# Reading a minibinder's interface with a Ty1/copia-type protein

The target is a reverse transcriptase Ty1/copia-type domain-containing protein from Mesangiospermae: MDTCKEASTPMGTSCYLDKDESGKGVNETMFRGMIGSLLYLTASRPDIMQSVCVCARYQANPKESHLTAVKRILKYLKGTSSFGL

The starting minibinder has 69 residues: DERERALRRMKNSINIIKDYLREKGDYRALRRFKKAASRYLNLAKKSKSVAEIKRYELYALVAFVDAIQ

Predicted complex (target, then binder):
Amino acid sequence: MDTCKEASTPMGTSCYLDKDESGKGVNETMFRGMIGSLLYLTASRPDIMQSVCVCARYQANPKESHLTAVKRILKYLKGTSSFGL
Amino acid sequence: DERERALRRMKNSINIIKDYLREKGDYRALRRFKKAASRYLNLAKKSKSVAEIKRYELYALVAFVDAIQ
């Protein structure tokens, strides 16, 4: 059963990624670097911890759907007043 | 030292992204990313702490995402 209902990534926790085996791959080194930077930030931003950890599961064979999830986290961070710009 | 290592890591991350965009042929995104990343790298070079350098690297990642929308 498909029970994933969309809520905002920073507010919702019910949408999970999968391996997306048929999806187009993305550069692994780039994706791992992005995950590393986000994991550093979770120490001060618990609101993104679950989203980052889910994405981190796919560092070995990242797909465009996984990169899209990372983009949502980054856009959320850009939109918050605590981003530190 | 650790500050110099963090700067080199940031430069490497930027270069990896530039190579990715060049390989994809997305030259508009490449130009936009290069402009933003250069600004953040200059700010990072002036930074006194590793934490600030890592923050500027994160800003460069946001710039990459903005460039490929």
């Amino acid at each position: 059963m498909d029970t994933c209902k969309e809520a905002s990534t920073p507010m919702g926790t019910s949408c999970y990624l999968d391996k997306d085996e048929s999806g187009k791959g993305v550069n692994e080194t780039m994706f791992r670097g992005m995950i590393g930077s986000l994991l550093y930030l979770t120490a001060s931003r618990p609101d993104i911890m679950q989203s980052v950890c889910v994405c981190a599961r796919y560092q070995a064979n990242p797909k465009e759907s996984h990169l899209t999830a990372v983009k949502r986290i980054l856009k959320y961070l850009k939109g918050t007043s605590s981003f530190g710009l | 030292d650790e500050r110099e290592r963090a700067l080199r890591r940031m430069k490497n991350s930027i270069n990896i992204i530039k190579d990715y965009l060049r390989e994809k042929g997305d030259y508009r995104a490449l130009r936009r990313f290069k402009k933003a990343a250069s600004r953040y790298l200059n700010l990072a070079k002036k930074s006194k702490s590793v934490a600030e350098i890592k923050r500027y690297e994160l800003y460069a990642l946001v710039a990459f995402v903005d460039a490929i929308q």

The site is largely helical. From binder helix 1, Ile16 and Tyr20 meet target Met30. Binder helix 3 lies against the target's hydrophobic Met30, Met34, Tyr40, Leu74 and Leu85, along with its Lys71 and Lys78.

All structures here are modelled, and all binding outcomes are computed from them rather than measured. We compare each binder mutant with the reference, meaning the best design so far, which only a predicted improvement replaces.

## Around target Met30, Met34 and Lys71

Problem: Binder Leu61 rests on target Met34, and Val65 on target Lys71. Is it correct to say that the L61M, V65D mutant is predicted to outperform the reference?

Solution: No, it underperforms by a wide margin, and no reliable pose emerges. Aspartate might seem a good partner for lysine, but valine may be covering the lysine's hydrocarbon stem, where a charge is costly to bury. L61M could also contribute.

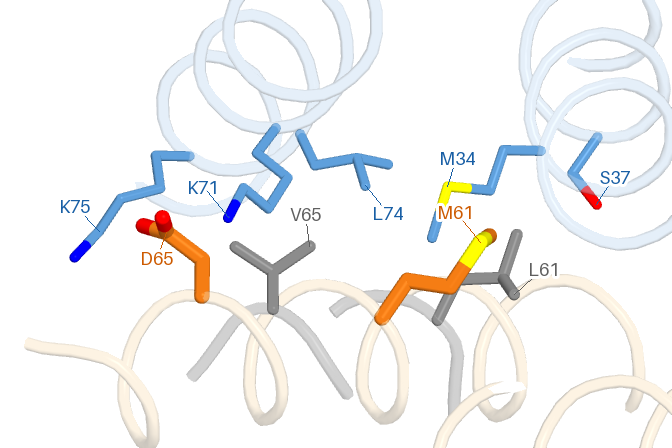
V65D and L61M near target Met34 and Lys71, with old side chains gray, new ones orange and target residues blue. These views use one predicted model apiece and draw its polar contacts as dashes; only those that persist from model to model count as bonds in the text.

Problem: Binder Ile16 touches target Met30, while Val65 touches target Lys71. True or false: I16W with V65W would favor predicted binding.

Solution: False; the pair would strongly disfavor it. The binder cannot be placed with confidence, perhaps because one or both tryptophans are too bulky to let the helices approach.

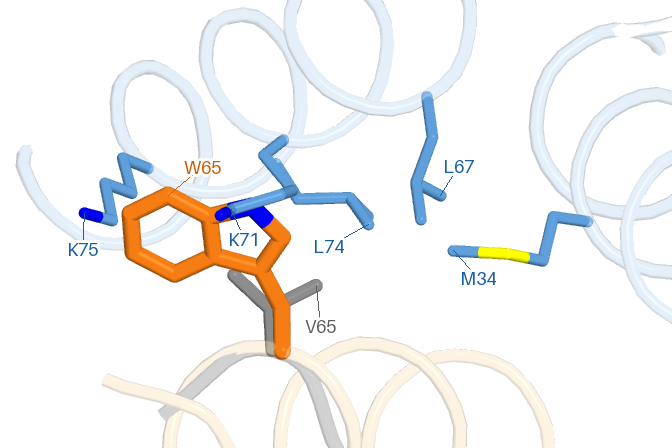
V65W laid onto the reference pose, near target Met34, Lys71 and Leu74.

Problem: Binder Arg55 grazes target Phe83 and Gly84, and Phe64 covers target Met30 and Met34. What is the expected outcome of R55P with F64L?

Solution: Probably diminished binding, with an uncertain pose. Proline may distort helix 3, while leucine gives up the aromatic face that methionines often favor.

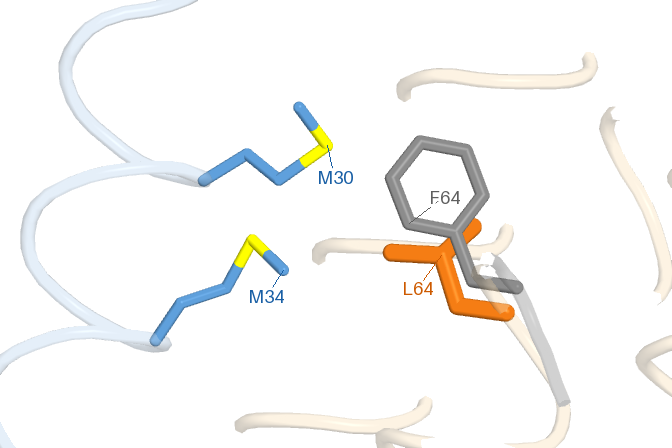
F64L beside target Met30 and Met34.

## Binder Tyr59 and the surrounding face

Problem: Binder Tyr20 contacts target Asn27 and Met30, Glu52 has no steady partner, and Tyr59 contacts target Leu85. Is the Y20S, E52K, Y59K mutant a poorer binder than the reference?

Solution: Yes, it is predicted to be poorer. There is no dependable pose to inspect, but removing two aromatic rings plausibly costs packing on both contacting helices.

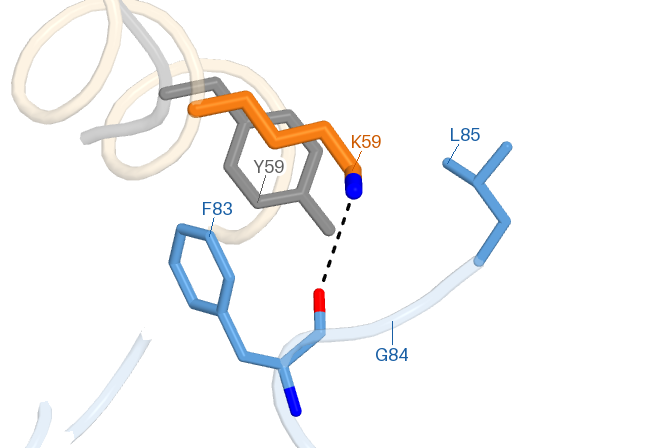
Y59K near target Phe83, Gly84 and Leu85.

Problem: Take those tyrosines again, with the same partners, and add binder Ala6, which makes no lasting contact. Is the A6L, Y20T, Y59K mutant a stronger binder than the reference?

Solution: No, it is computed to be much weaker, and its placement is unresolved. Lost tyrosine packing is again a reasonable suspect, though we cannot tell why this combination fares worse than the previous one.

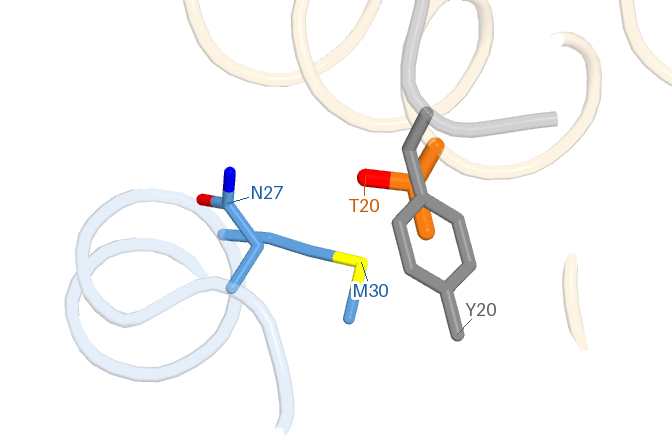
Y20T beside target Asn27 and Met30.

Problem: Binder Val62 sits against target Leu74 and Lys78, and Phe64 against target Met30 and Met34. Can we say that the V62Y, F64V mutant outperforms the reference?

Solution: We cannot; its predicted binding is far poorer, without a trustworthy pose. Tyrosine may crowd one spot while valine leaves a gap at the other.

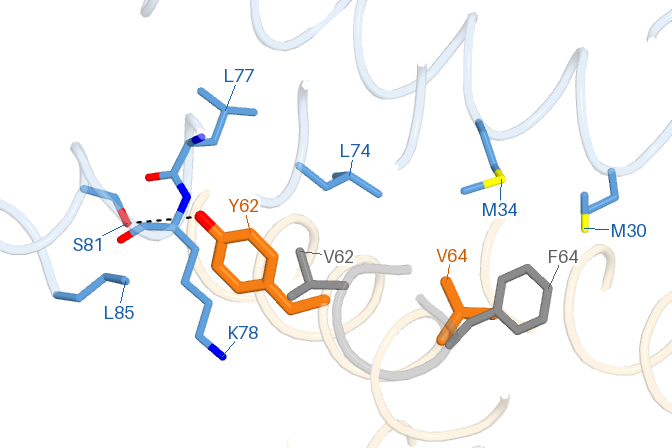
V62Y and F64V among target Met30, Met34, Leu74 and Lys78.

Problem: Binder Leu58 brushes target Ser37, Leu38, Leu41 and Leu74, while Tyr59 leans on target Leu85. True or false: L58N with Y59Q would favor binding.

Solution: False; modelled binding falls sharply, and no clear arrangement emerges. Both mutations introduce polar amides, which probably find little to replace their hydrogen bonds to water among the target's leucines.

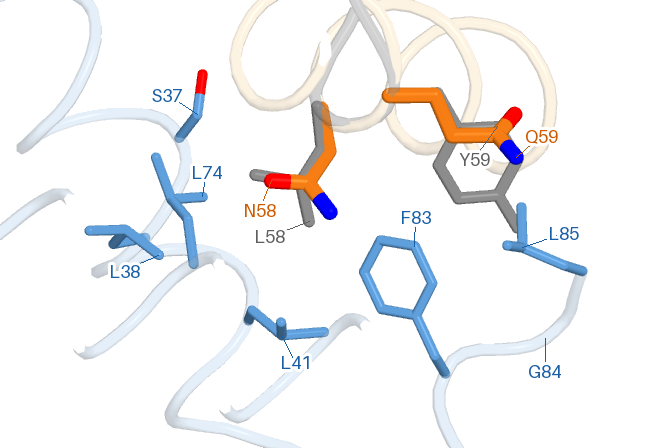
L58N and Y59Q laid onto the reference pose, near target Leu41, Leu74 and Leu85.

## Around target Ser37, Tyr40 and Leu85

Problem: Our reference is still the starting design. Its Glu23 has no regular partner, Glu57 skims target Ser37, and Val62 meets target Leu74 and Lys78. What should we expect from E23A, E57F and V62I?

Solution: Probably much improved binding, so this mutant becomes the reference. Phe57 settles against target Ser37, Tyr40 and Leu41, Ile62 keeps valine's partners, and Ala23 remains unengaged. Replacing a charge with a ring beside hydrophobic side chains is the likeliest explanation, although no mutation is tested alone.

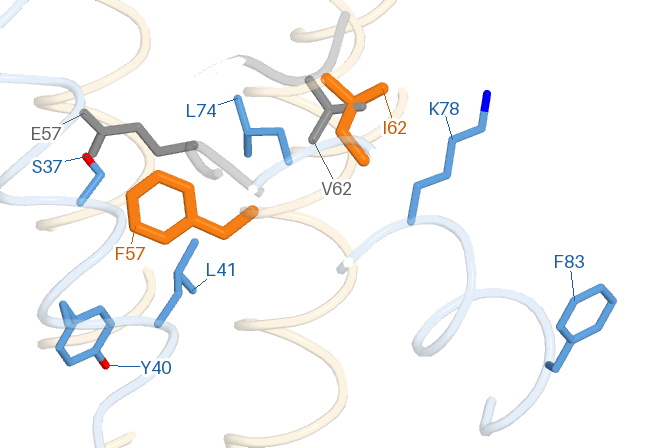
E57F and V62I with target Ser37, Tyr40, Leu41, Leu74 and Lys78.

Problem: Binder Tyr20 lies on target Asn27 and Met30, and Lys54 on target Tyr40 and Leu41. Is the Y20L, K54R mutant a poorer binder than the new reference?

Solution: Yes, far poorer in the prediction. Leu20 keeps target Met30 but loses Asn27, while Arg54 retains its packing and adds a hydrogen bond to target Tyr40. The lost ring may outweigh that bond, or arginine may carry a cost of its own.

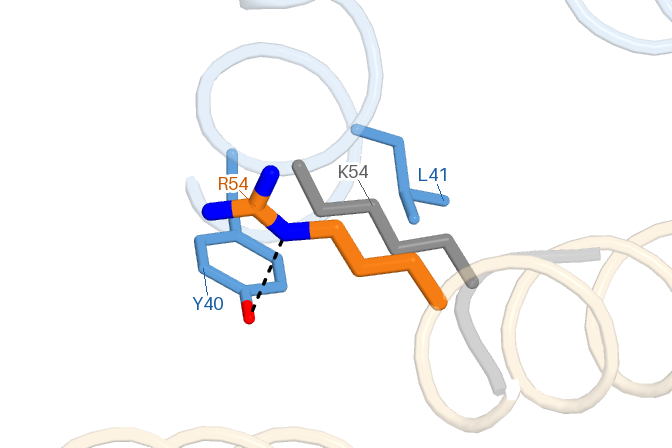
K54R beside target Tyr40 and Leu41.

Problem: Binder Lys54 still rests on target Tyr40 and Leu41, and Ile68 just reaches target Lys71. Is the K54I, I68Y mutant a stronger binder than the reference?

Solution: No, it is expected to be far weaker, and its pose is unreliable. Branched isoleucine may fit less well than flexible lysine, but we have no contacts to separate that from the effect of Tyr68.

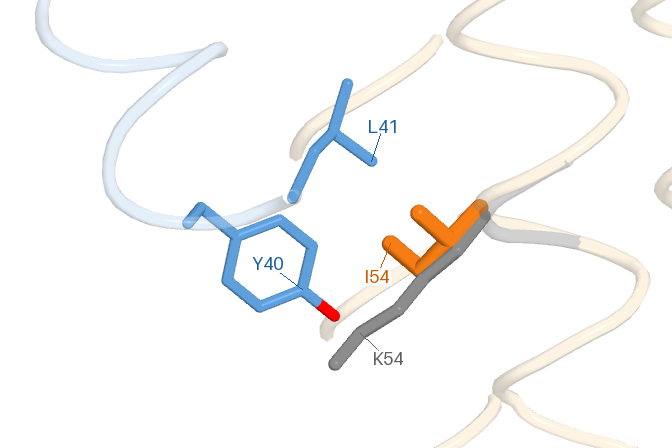
K54I laid onto the reference pose, beside target Tyr40 and Leu41.

Problem: Binder Arg32, on helix 2, has no stable target contact. Arg55 touches target Leu85 and hydrogen-bonds to its backbone. Is it correct to say that the R32K, R55K mutant outperforms the reference?

Solution: No; predicted performance is on par, and the reference stays. Lys32 remains unengaged, while Lys55 trades arginine's contacts for packing against target Phe83. The backbone bond therefore seems replaceable.

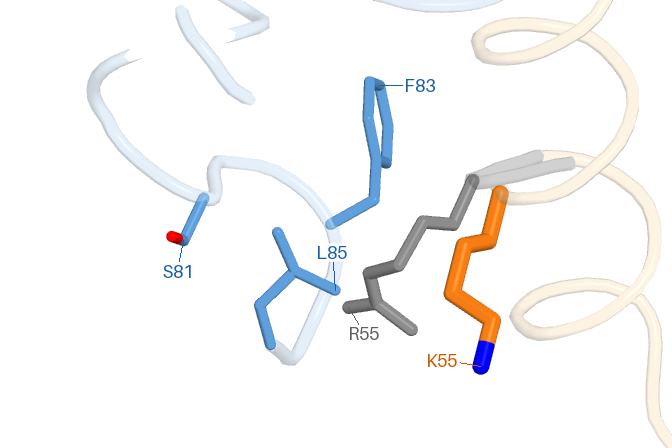
R55K near target Ser81, Phe83 and Leu85.

Problem: Binder Ser13 hydrogen-bonds to target Ser37, Arg55 holds target Leu85, and Leu61 now meets target Leu74. True or false: S13A, R55A and L61F together would favor binding.

Solution: False; they are predicted to disfavor it greatly. Both alanines make only glancing contact. Phe61 reaches target Met34, Ser37, Leu41 and Leu74, and binder Ile16 gains target Met30, but binder Phe57 loses target Tyr40. The new ring may disturb its neighbor, or the shortened side chains may cost more than it adds.

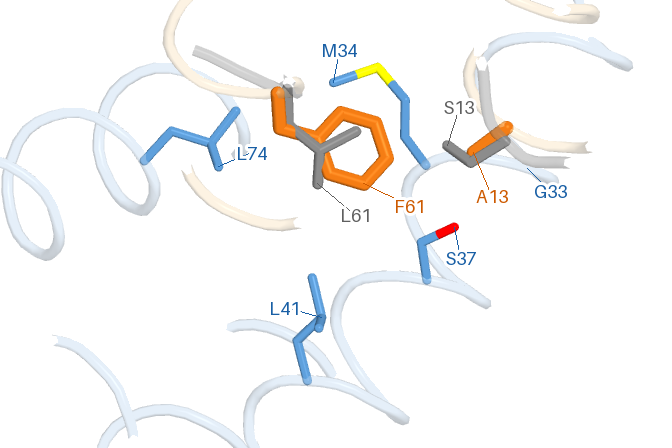
L61F and S13A among target Met34, Ser37, Leu41 and Leu74.

## Across binder helices 1 and 3

Problem: Binder Tyr20 contacts target Asn27 and Met30, Ile62 contacts target Leu74 and Lys78, and Val65 contacts target Lys71. What is the expected outcome of Y20L, I62V and V65A?

Solution: Probably diminished binding. Val62 and Ala65 keep their partners, but Leu20 again loses target Asn27, and the bond from binder Ser13 to target Ser37 disappears. Every mutant lacking Tyr20 has fallen behind, which suggests that this ring matters.

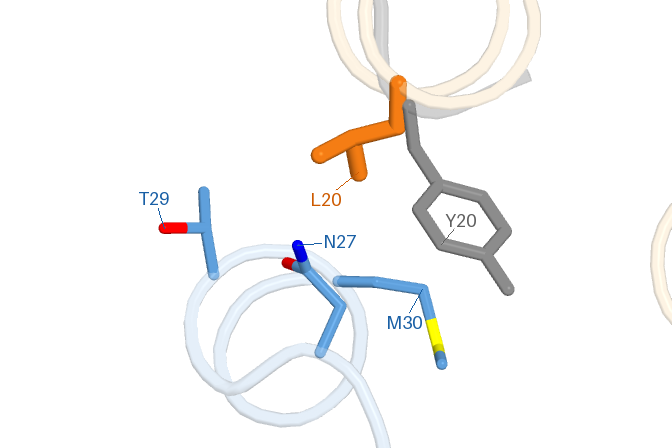
Y20L near target Asn27, Thr29 and Met30.

Problem: In the reference, Ser13 bonds to target Ser37, and Ile62 lies against target Leu74 and Lys78. Is the S13P, I62V mutant a poorer binder?

Solution: No, it is predicted to be better, and it becomes the reference. Pro13 only brushes target Gly33 and Ser37, but Val62 adds target Lys75, and binder Leu58 now presses against target Leu41. Proline usually strains a helix; here it may adjust helix 1 in a way that helps helix 3 settle. The smaller valine could contribute too.

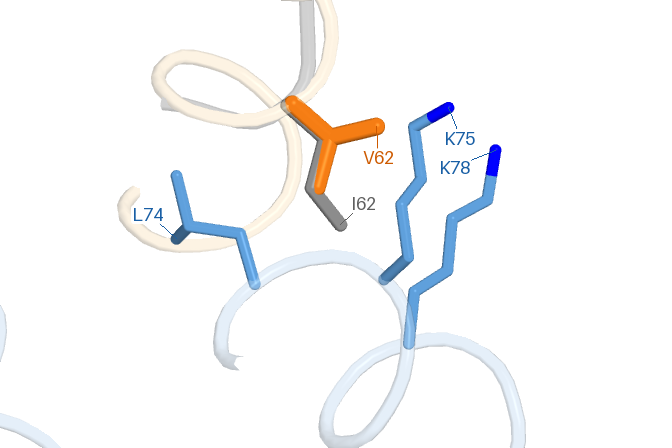
I62V beside target Leu74, Lys75 and Lys78.

Problem: Binder Ala51 grazes target Leu85, Lys54 spans target Tyr40, Leu41 and Leu85, and Ile68 grazes target Lys71. Is the A51L, K54G, I68E mutant a stronger binder than the reference?

Solution: No, it is computed to be about equivalent and is not kept. Gly54 hardly reaches target Ser37, but Leu51 takes up target Tyr40, and Glu68 forms a salt bridge with target Lys71. The pose shifts: binder Ile16 and Ile17 gain target Met30, target Asn27 passes from binder Tyr20 to Ile16, and binder Arg9 and Phe57 lose target Tyr40. Gains and losses appear to cancel.

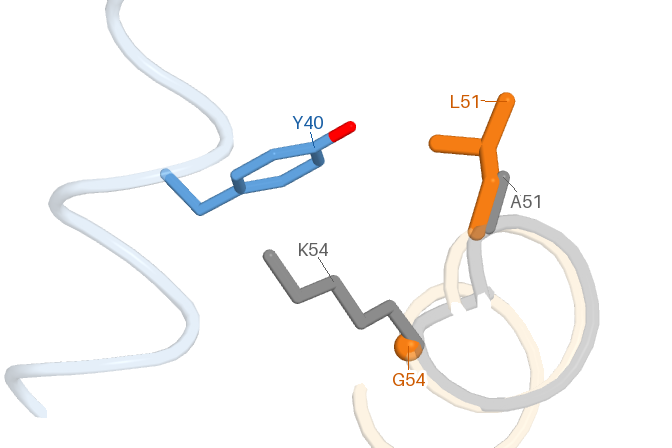
K54G and A51L near target Tyr40, with the reference binder laid onto the new pose.

Problem: Binder Ala6 skims target Tyr40, Lys54 covers target Tyr40, Leu41 and Leu85, and Val62 meets target Leu74, Lys75 and Lys78. Can we say that the A6L, K54G, V62I mutant outperforms the reference?

Solution: No; it underperforms badly in the prediction and has no convincing pose. Glycine removes packing and tends to loosen helices, and this time Leu51 and Glu68 are not there to offer possible compensation. The other two mutations may share the blame.

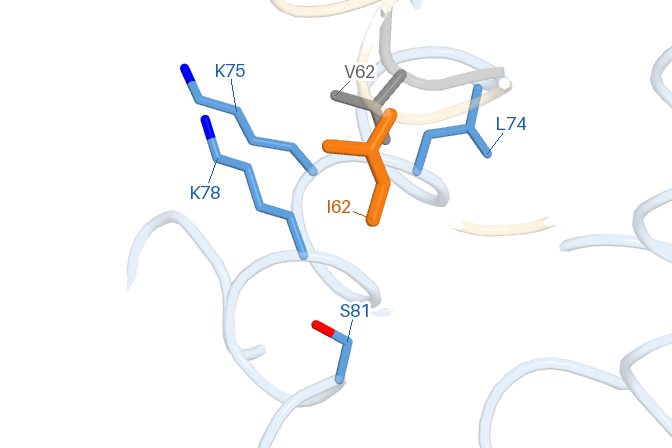
V62I near target Leu74, Lys75 and Lys78.

Problem: Binder Arg9 rests on target Tyr40, Ile16 on target Thr29, and Leu58 on target Leu41, Leu77 and Phe83. True or false: R9K, I16M and L58V would favor binding.

Solution: False; predicted binding is essentially unaffected, so the reference stands. Lys9 keeps target Tyr40, Met16 moves to target Met30 and Gly33, and Val58 exchanges target Phe83 for Lys78. Binder Lys54 gains a hydrogen bond to target Ser44, while binder Arg55 and Leu61 pick up target Ser81 and Met34, respectively. These conservative mutations seem to offer a comparable fit.

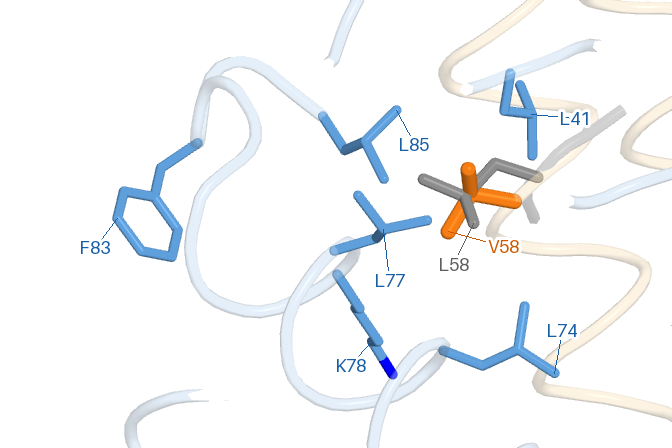
L58V among target Leu41, Leu77, Lys78 and Phe83.

## The whole interface

The best design is the S13P, I62V mutant, predicted to bind far better than the start and modelled with a confident interface. Because position 62 has returned to valine, it differs from the start only by S13P, E23A and E57F.

Its sequence is: DERERALRRMKNPINIIKDYLRAKGDYRALRRFKKAASRYLNLAKKSKSVAEIKRYFLYALVAFVDAIQ

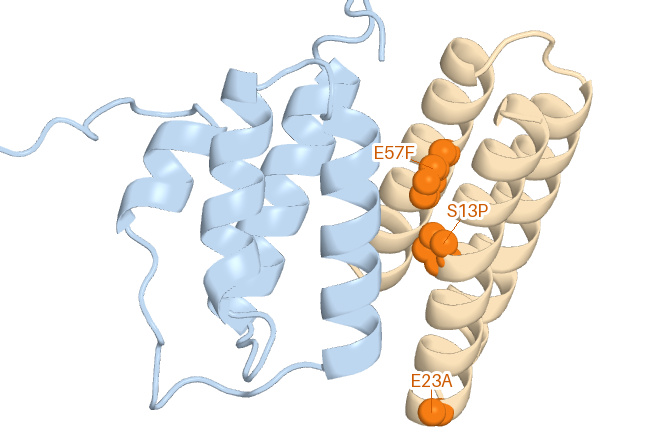
The final complex, with the target pale blue, the binder pale orange and side chains that differ from the start as orange spheres.

What, then, does this target want? The predictions favor a largely hydrophobic face on binder helix 3. It has an aromatic ring at 57 against target Ser37, Tyr40 and Leu41, and another at 64 against target Met30 and Met34. Modest aliphatic side chains at 58, 61, 62 and 65 cover the target's leucines and lysines. At the margins, binder Lys54 lies along target Tyr40, and binder Asp66 forms a salt bridge with target Lys75. On helix 1, the favored combination keeps Tyr20 over target Asn27 and Met30 and accepts proline at 13.

The predictions argue against large rings at 61, 62 or 65, polar replacements at 58, 59 or 65, smaller residues at 20 or 64, and removing the side chain at 54 without replacing its contacts. Since every mutant combines mutations, each of these preferences remains an inference.